A protein surface that mixes aliphatic side chains with acids and bases poses an awkward chemical problem: covering its greasy parts can also strip water from nearby charges, at a cost. The target here, a PaaI family thioesterase from Oceanicaulis, presented such a surface across several strands and loops. The binder was a nanobody.

Target sequence: MSLDIRLDAMRAELDGAVSRDTFWAKLKARIAILEEDRAVLDLAPAGSRCNLAGVVHGGESAAMLDQTCGLAANATAEGRWVTGKAELVYRAPVPGQTVIICEARVTHRTGRQARVEGTVRAVDDDTALVTARMTFIRLREQN

Starting nanobody sequence: DVQLQASGGGSVQAGGSLRLSCVASQNLSSNSVVGWYRQVPGSQRERVALILRDYIDYAGSVEGRFTISRDNAKNSIYLQMNNLKPEDSAVYYCRAGLDGTYWGQGTQVTVSS

Here is the predicted structure of the unmutated complex.
Amino acid sequence: MSLDIRLDAMRAELDGAVSRDTFWAKLKARIAILEEDRAVLDLAPAGSRCNLAGVVHGGESAAMLDQTCGLAANATAEGRWVTGKAELVYRAPVPGQTVIICEARVTHRTGRQARVEGTVRAVDDDTALVTARMTFIRLREQN
Amino acid sequence: DVQLQASGGGSVQAGGSLRLSCVASQNLSSNSVVGWYRQVPGSQRERVALILRDYIDYAGSVEGRFTISRDNAKNSIYLQMNNLKPEDSAVYYCRAGLDGTYWGQGTQVTVSS
């Protein structure tokens, strides 16, 4: 399967998931960039992802990063890549009242593993508020 | 690269209006962030308004007086500024993009009392 066909299929699957009761729909995210080894999501403000202080819950930040890094890991011509390991650093509170940008890029890929780095930031601030170092594992293909 | 060309600044008396325009050298995707920022000497650049898809946000100091808009067919971003105040005097910058943020050249707005 060509990379372009793979990327189009990924976009179509997520577009179809928006109208269903899926995790993607609950995330209220949209694909801003999806290209080889790279994904960027934008996320509109949503109270449902915030704690009582109006800060994005740490679990929501983890979910954003897993989703975005997973898109980046799977943005390759072949293989289905799933989360194997995640290391997250919560550097500063993520504001809940602005657009959030979650970015992911594959930094190293073998035939079996992809290392992916991700960041969460506010839309108009380059400061990384949460960072991730993740390892994705290529699933074995069955006939 | 995207290049942005801002225009429409000038001098106006308090209570007046100006319309800023910013033309991009390339088609801007509907999922790009576009916005207007301003800066006075000695201060940090501050957000005035931005659009991302159907989300629009204004700084509290300009809400109700300024209107941001975009025309994707013309690759253009606008800022309609009404009921201008001396506090609005600044260099205004347009911004576009999500990855590799692109800035226009500033356009001076001066509001005299």

All structures and binding outcomes were computed from models of the complex, not measured. Residues are numbered sequentially along each chain, not by an antibody scheme. Each design was made from the template, meaning the best sequence up to that point.

## Design 1: Asp99Asn

Asp99Asn replaced an acid in the binder's CDR3 with a neutral amide. The starting nanobody could not be placed reliably on the target, so none of its residues had assignable contacts. Predicted affinity fell. The variant's placement was also uncertain, leaving no structural explanation.

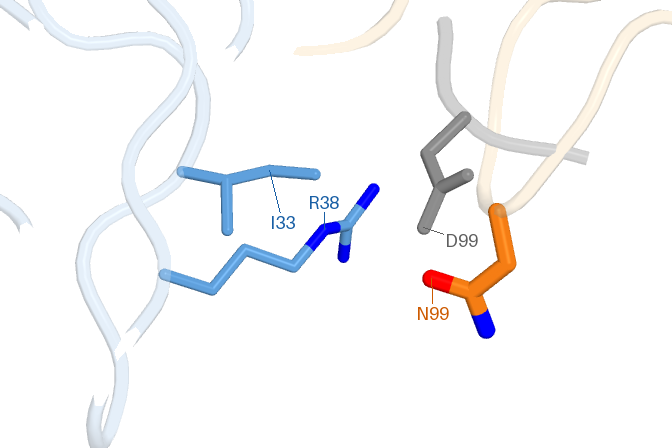
Binder substitution Asp99Asn near target Ile33 and Arg38, with the old side chain in gray, the new one in orange and target residues in blue. The close-ups each come from a single predicted structure, whose polar contacts are dashed; the discussion ignores those that don't recur across predictions.

## Design 2: Arg95Ile

Arg95Ile exchanged a positive CDR3 side chain, with no known partner, for a branched hydrocarbon. This was predicted to impair binding. No dependable binding mode emerged to show why, and the template kept its arginine.

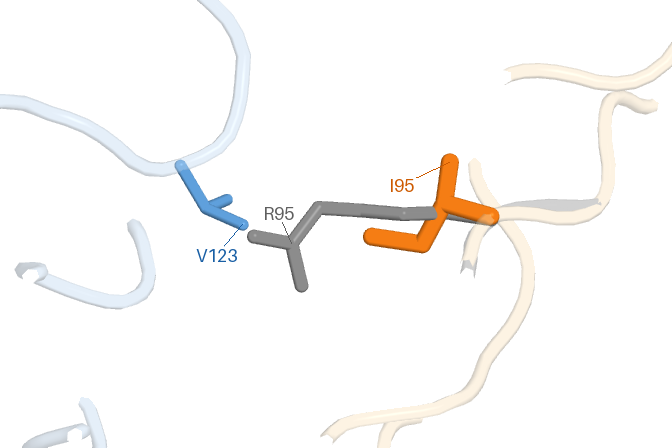
Binder substitution Arg95Ile near target Val123, with the old binder superimposed on the new pose.

## Design 3: Arg53Thr/Arg95Met

Arg53Thr/Arg95Met removed positive charges from CDR2 and CDR3, neither with established contacts. The design was expected to be a weaker binder and was dropped. Its position on the target remained unresolved, and the two effects could not be separated.

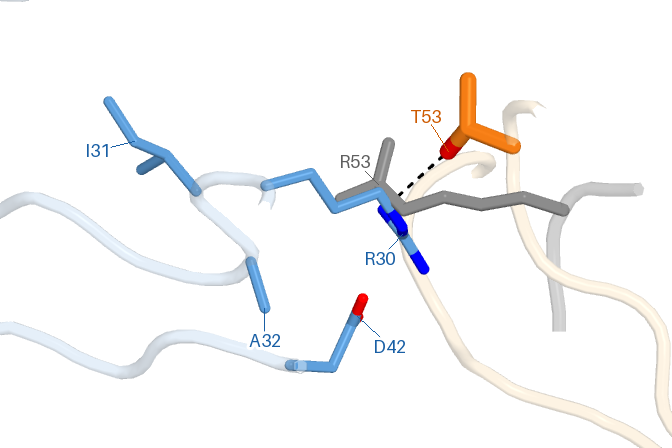
Binder substitution Arg53Thr with target Arg30, Ile31, Ala32 and Asp42.

## Design 4: Tyr55His/Leu98Met

Tyr55His/Leu98Met put a smaller ring in CDR2 and a more flexible chain in CDR3, where the original contacts were unknown. Predicted affinity dropped, so the template stood. The modelled complex was too uncertain to suggest a cause.

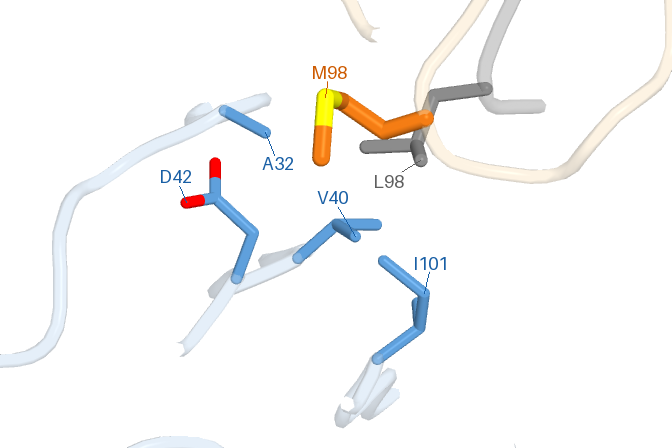
Binder substitution Leu98Met with target Ala32, Val40, Asp42 and Ile101.

## Design 5: Tyr55Phe/Asp99Leu

Tyr55Phe/Asp99Leu took a hydroxyl and a carboxylate from the binder, neither with an identified partner. The pair was expected to reduce affinity and was discarded. Added hydrophobicity at these positions did not settle the nanobody into a credible orientation.

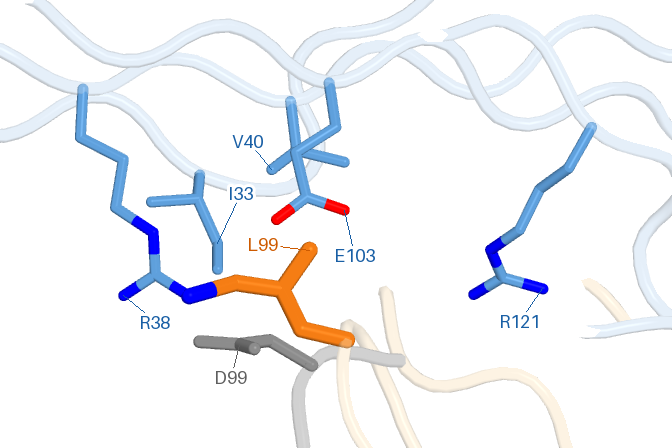
Binder substitution Asp99Leu with target Ile33, Arg38, Val40, Glu103 and Arg121.

## Design 6: Ser30Asp/Leu52Tyr

Ser30Asp/Leu52Tyr added an acid to CDR1 and an aromatic ring to CDR2, again replacing residues without defined contacts. The combination was predicted to improve binding and became the template.

The complex could now be interpreted. Binder Tyr52 lay against target Val99, Ile101, Val123 and Asp42, and hydrogen-bonded to that aspartate. Tyrosine suits such a boundary, with a ring to cover hydrocarbon and a hydroxyl to meet the acid. Binder Asp30 found no consistent partner, so the tyrosine was the likelier contributor, although this substitution was not tested alone.

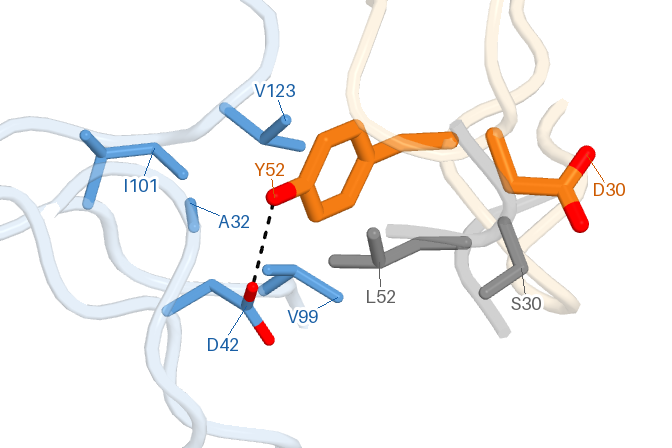
Binder substitutions Ser30Asp/Leu52Tyr with target Ala32, Asp42, Val99, Ile101 and Val123.

## Design 7: Val33Ile/Leu98Phe

Val33Ile/Leu98Phe enlarged two nonpolar binder residues. Val33 in CDR1 had only grazed target Val123, while Leu98 in CDR3 had rested on target Ile101 and made a backbone hydrogen bond to target Arg121. Predicted affinity rose, and both substitutions were kept.

Binder Ile33 now sat against target Val123, and binder Phe98 spread over target Ala32, Ile33, Val40 and Ile101. Binder Arg95 was no longer close to the like charge of target Arg121, though binder Asp99 lost its packing against target Arg38. Fuller coverage of the nonpolar surface probably helped, but the credit could not be divided.

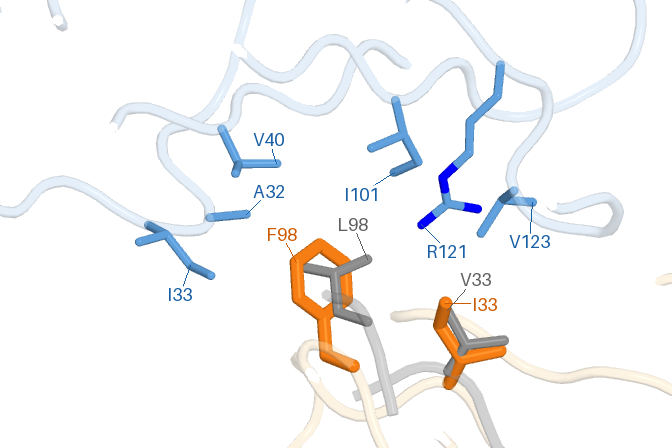
Binder substitutions Val33Ile/Leu98Phe with target Ala32, Ile33, Val40, Ile101, Arg121 and Val123.

## Design 8: Tyr52Ala/Asp57Gly

Tyr52Ala/Asp57Gly trimmed two CDR2 side chains. Binder Tyr52 had joined target Asp42 and the adjacent aliphatic cluster, whereas binder Asp57 had sat near another acid, target Asp124. Predicted affinity fell sharply, and the template was retained.

The nanobody once more lacked a reliable placement. Removing an acid from beside another should ease repulsion, so loss of the ring was the more plausible cause, though glycine might also have loosened the backbone.

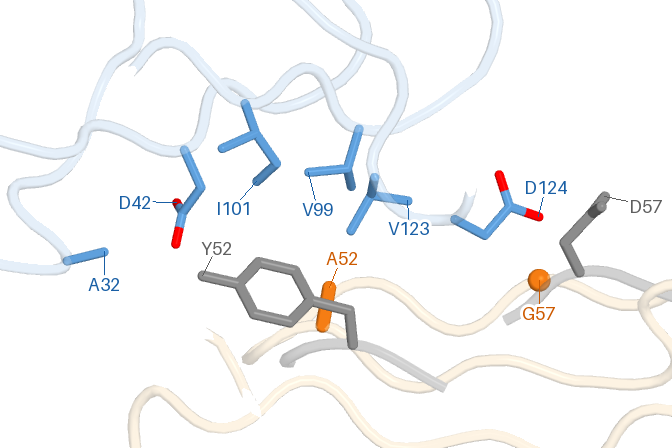
Binder substitutions Tyr52Ala/Asp57Gly with target Ala32, Asp42, Val99, Ile101, Val123 and Asp124.

## Design 9: Ser29Pro/Asp57Lys

Ser29Pro/Asp57Lys placed proline at a CDR1 position with no regular target contact and reversed the binder charge facing target Asp124. This design was expected to be a stronger binder and became the template.

Binder Lys57 lay against target Asp124 and formed a salt bridge with it, while Pro29 made no lasting contact. Elsewhere, the binder's framework Arg47 gained a hydrogen bond to the Asp124 backbone, binder Asn31 met target Ala32, and binder Asp99 left target Ile33. Turning repulsion into attraction was the simplest explanation, although proline may have contributed by stiffening its loop.

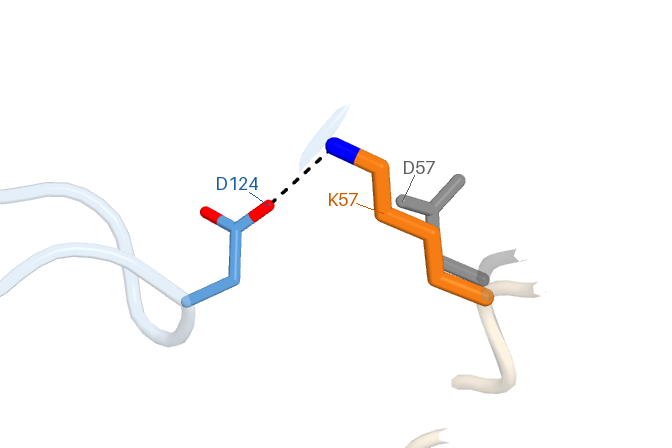
Binder substitution Asp57Lys with target Asp124.

## Design 10: Tyr52Phe

Tyr52Phe removed only the hydroxyl from the binder residue that hydrogen-bonded to target Asp42. Predicted affinity was essentially unchanged, and the template kept tyrosine.

Phe52 lost that bond but still covered target Asp42, Val99, Ile101 and Val123, and binder Asp99 regained contact with target Ile33. The ring therefore seemed to matter more than its hydroxyl. A hydrogen bond can add little when both partners must give up water to form it.

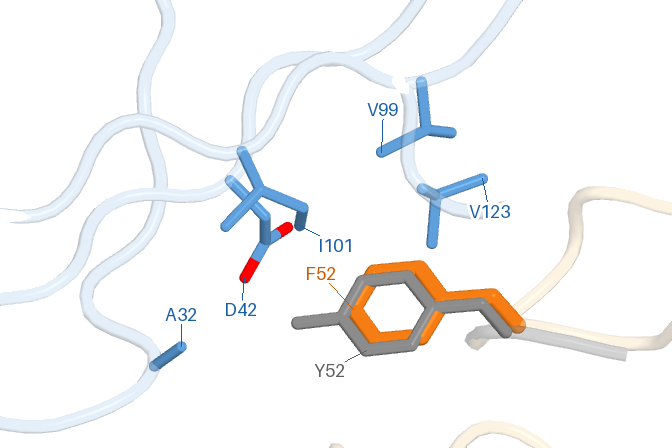
Binder substitution Tyr52Phe with target Ala32, Asp42, Val99, Ile101 and Val123.

## Design 11: Val34Leu

Val34Leu lengthened a CDR1 residue that had no persistent contact with the target. The substitution was expected to enhance affinity and was carried forward.

Leu34 also stayed off the target, but binder Tyr55 gained contact with target Pro45. Altered packing within the nanobody may have shifted its loops, an indirect and tentative explanation.

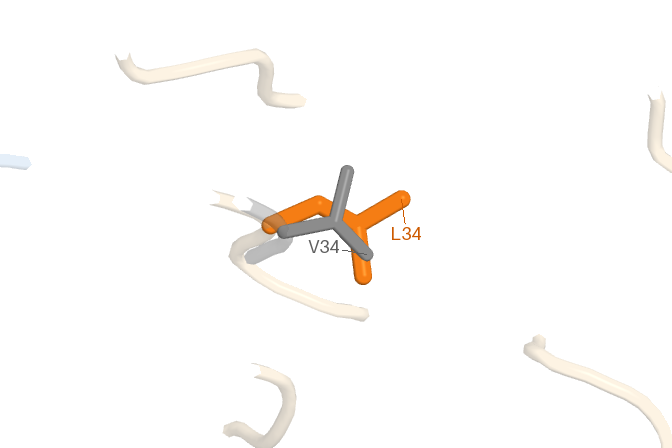
Binder substitution Val34Leu, with no target residue near enough to show.

## Design 12: Asn31Glu

Asn31Glu put a longer, charged side chain in CDR1, where asparagine had touched target Ala32 and hydrogen-bonded to its backbone. It was predicted to impair binding and was not adopted.

Glu31 still touched Ala32 but lacked the hydrogen bond, and the salt bridge between binder Asp54 and target Arg30 disappeared. An amide can donate a hydrogen bond whereas a carboxylate cannot, which may explain the preference.

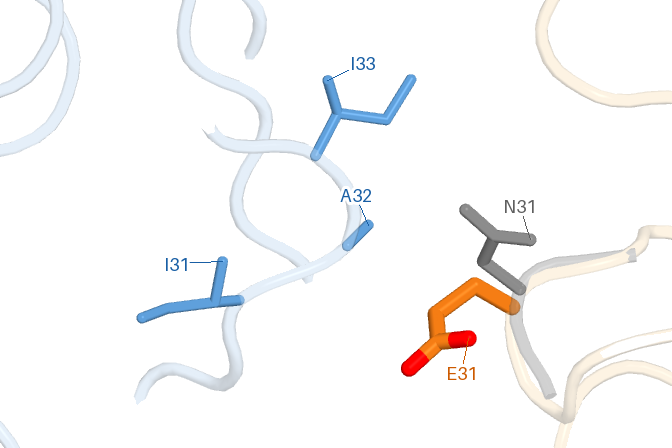
Binder substitution Asn31Glu with target Ile31, Ala32 and Ile33.

## Design 13: Gly100Asn

Gly100Asn added a side chain at a CDR3 position with no stable target partner. Predicted affinity increased, and asparagine entered the template. It made no consistent contact either, so the contacts did not explain the gain. Reduced loop flexibility was one possibility.

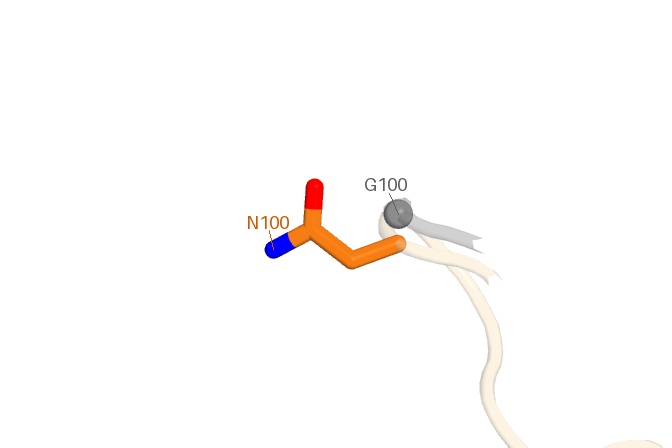
Binder substitution Gly100Asn, with no target residue close enough to draw.

## Design 14: Ile33Trp/Arg53Met

Ile33Trp/Arg53Met introduced a large ring into CDR1 and removed a CDR2 charge. Binder Ile33 had rested on target Val123. Binder Arg53 had formed a salt bridge with target Asp42 and a hydrogen bond to the backbone of target Ile31, while lying against the like-charged target Arg30. The design was expected to be a much weaker binder and was set aside.

Trp33 touched target Val123 and Asp124 and hydrogen-bonded to the Val123 backbone, but Met53 kept only the contact with Arg30. Binder Arg47 lost its hydrogen bond to target Asp124, Lys57 lost its salt bridge there, and binder Tyr55 left Val123. The bulky indole may have displaced these neighbours while methionine removed a polar anchor; either could have dominated.

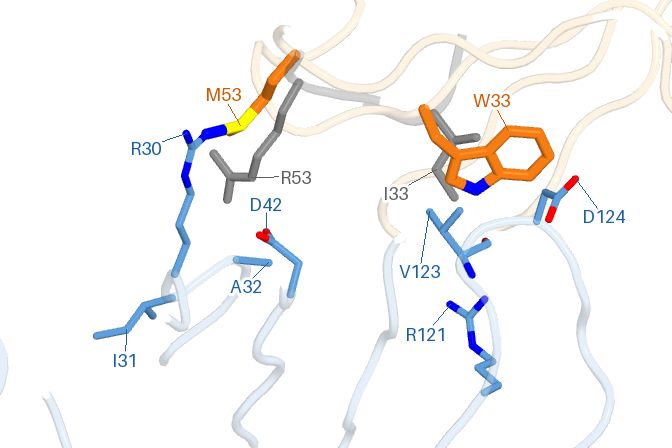
Binder substitutions Ile33Trp/Arg53Met with target Arg30, Ile31, Asp42, Val123 and Asp124 among the residues drawn.

## Design 15: Leu50Val/Phe98Ile

Leu50Val/Phe98Ile made two binder side chains smaller. Leu50 in CDR2 had leaned on target Asp124, and Phe98 had covered target Ile33, Val40 and Ile101. Predicted affinity declined, leaving the template unchanged.

Val50 still reached Asp124, but Ile98 only brushed target Ala32, Ile33, Val40 and Arg121. A new salt bridge from binder Arg95 to target Asp126 apparently did not compensate. Looser packing at position 98 was the likelier cause, though it was not isolated.

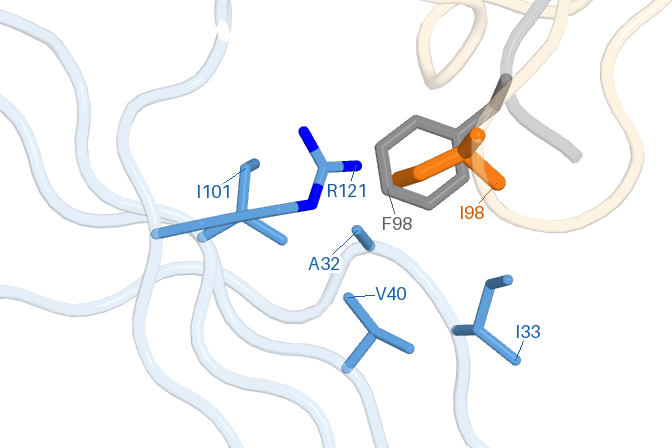
Binder substitution Phe98Ile with target Ala32, Ile33, Val40, Ile101 and Arg121.

## What the predictions favored

Design 13 was the best overall, carrying Ser29Pro/Ser30Asp/Val33Ile/Val34Leu/Leu52Tyr/Asp57Lys/Leu98Phe/Gly100Asn. Its interface was modelled with confidence, and it was expected to be a far stronger binder than the starting nanobody.

Final nanobody sequence: DVQLQASGGGSVQAGGSLRLSCVASQNLPDNSILGWYRQVPGSQRERVALIYRDYIKYAGSVEGRFTISRDNAKNSIYLQMNNLKPEDSAVYYCRAGFDNTYWGQGTQVTVSS

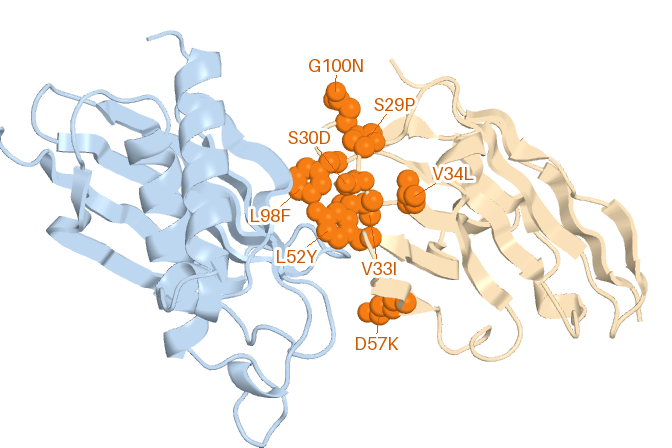
The final complex, with the target in pale blue, the binder in pale orange and side chains that differ from the start as orange spheres.

The predictions favored aromatic rings at binder positions 52 and 98, covering the patch formed by target Ile33, Val40, Val99, Ile101 and Val123. Tyrosine and phenylalanine served about equally at 52, and a medium-sized isoleucine at binder position 33 fitted against Val123. Binder Tyr55 extended the interface to target Pro45, Gln97 and Thr98.

Around this patch, the favored model matched polar groups: binder Lys57 and Arg47 with target Asp124, binder Arg53 with target Asp42, binder Asp54 with target Arg30, binder Asp99 with target Arg38, and binder Asn31 with the backbone of target Ala32. Leucine at binder position 34 and asparagine at 100 were also preferred, for reasons that remained unclear.

The predictions argued against glutamate at binder position 31. Less firmly, because these substitutions came in pairs, they also argued against shrinking the rings at 52 or 98, leaving an acid opposite target Asp124, and combining a bulky residue at binder position 33 with the loss of Arg53.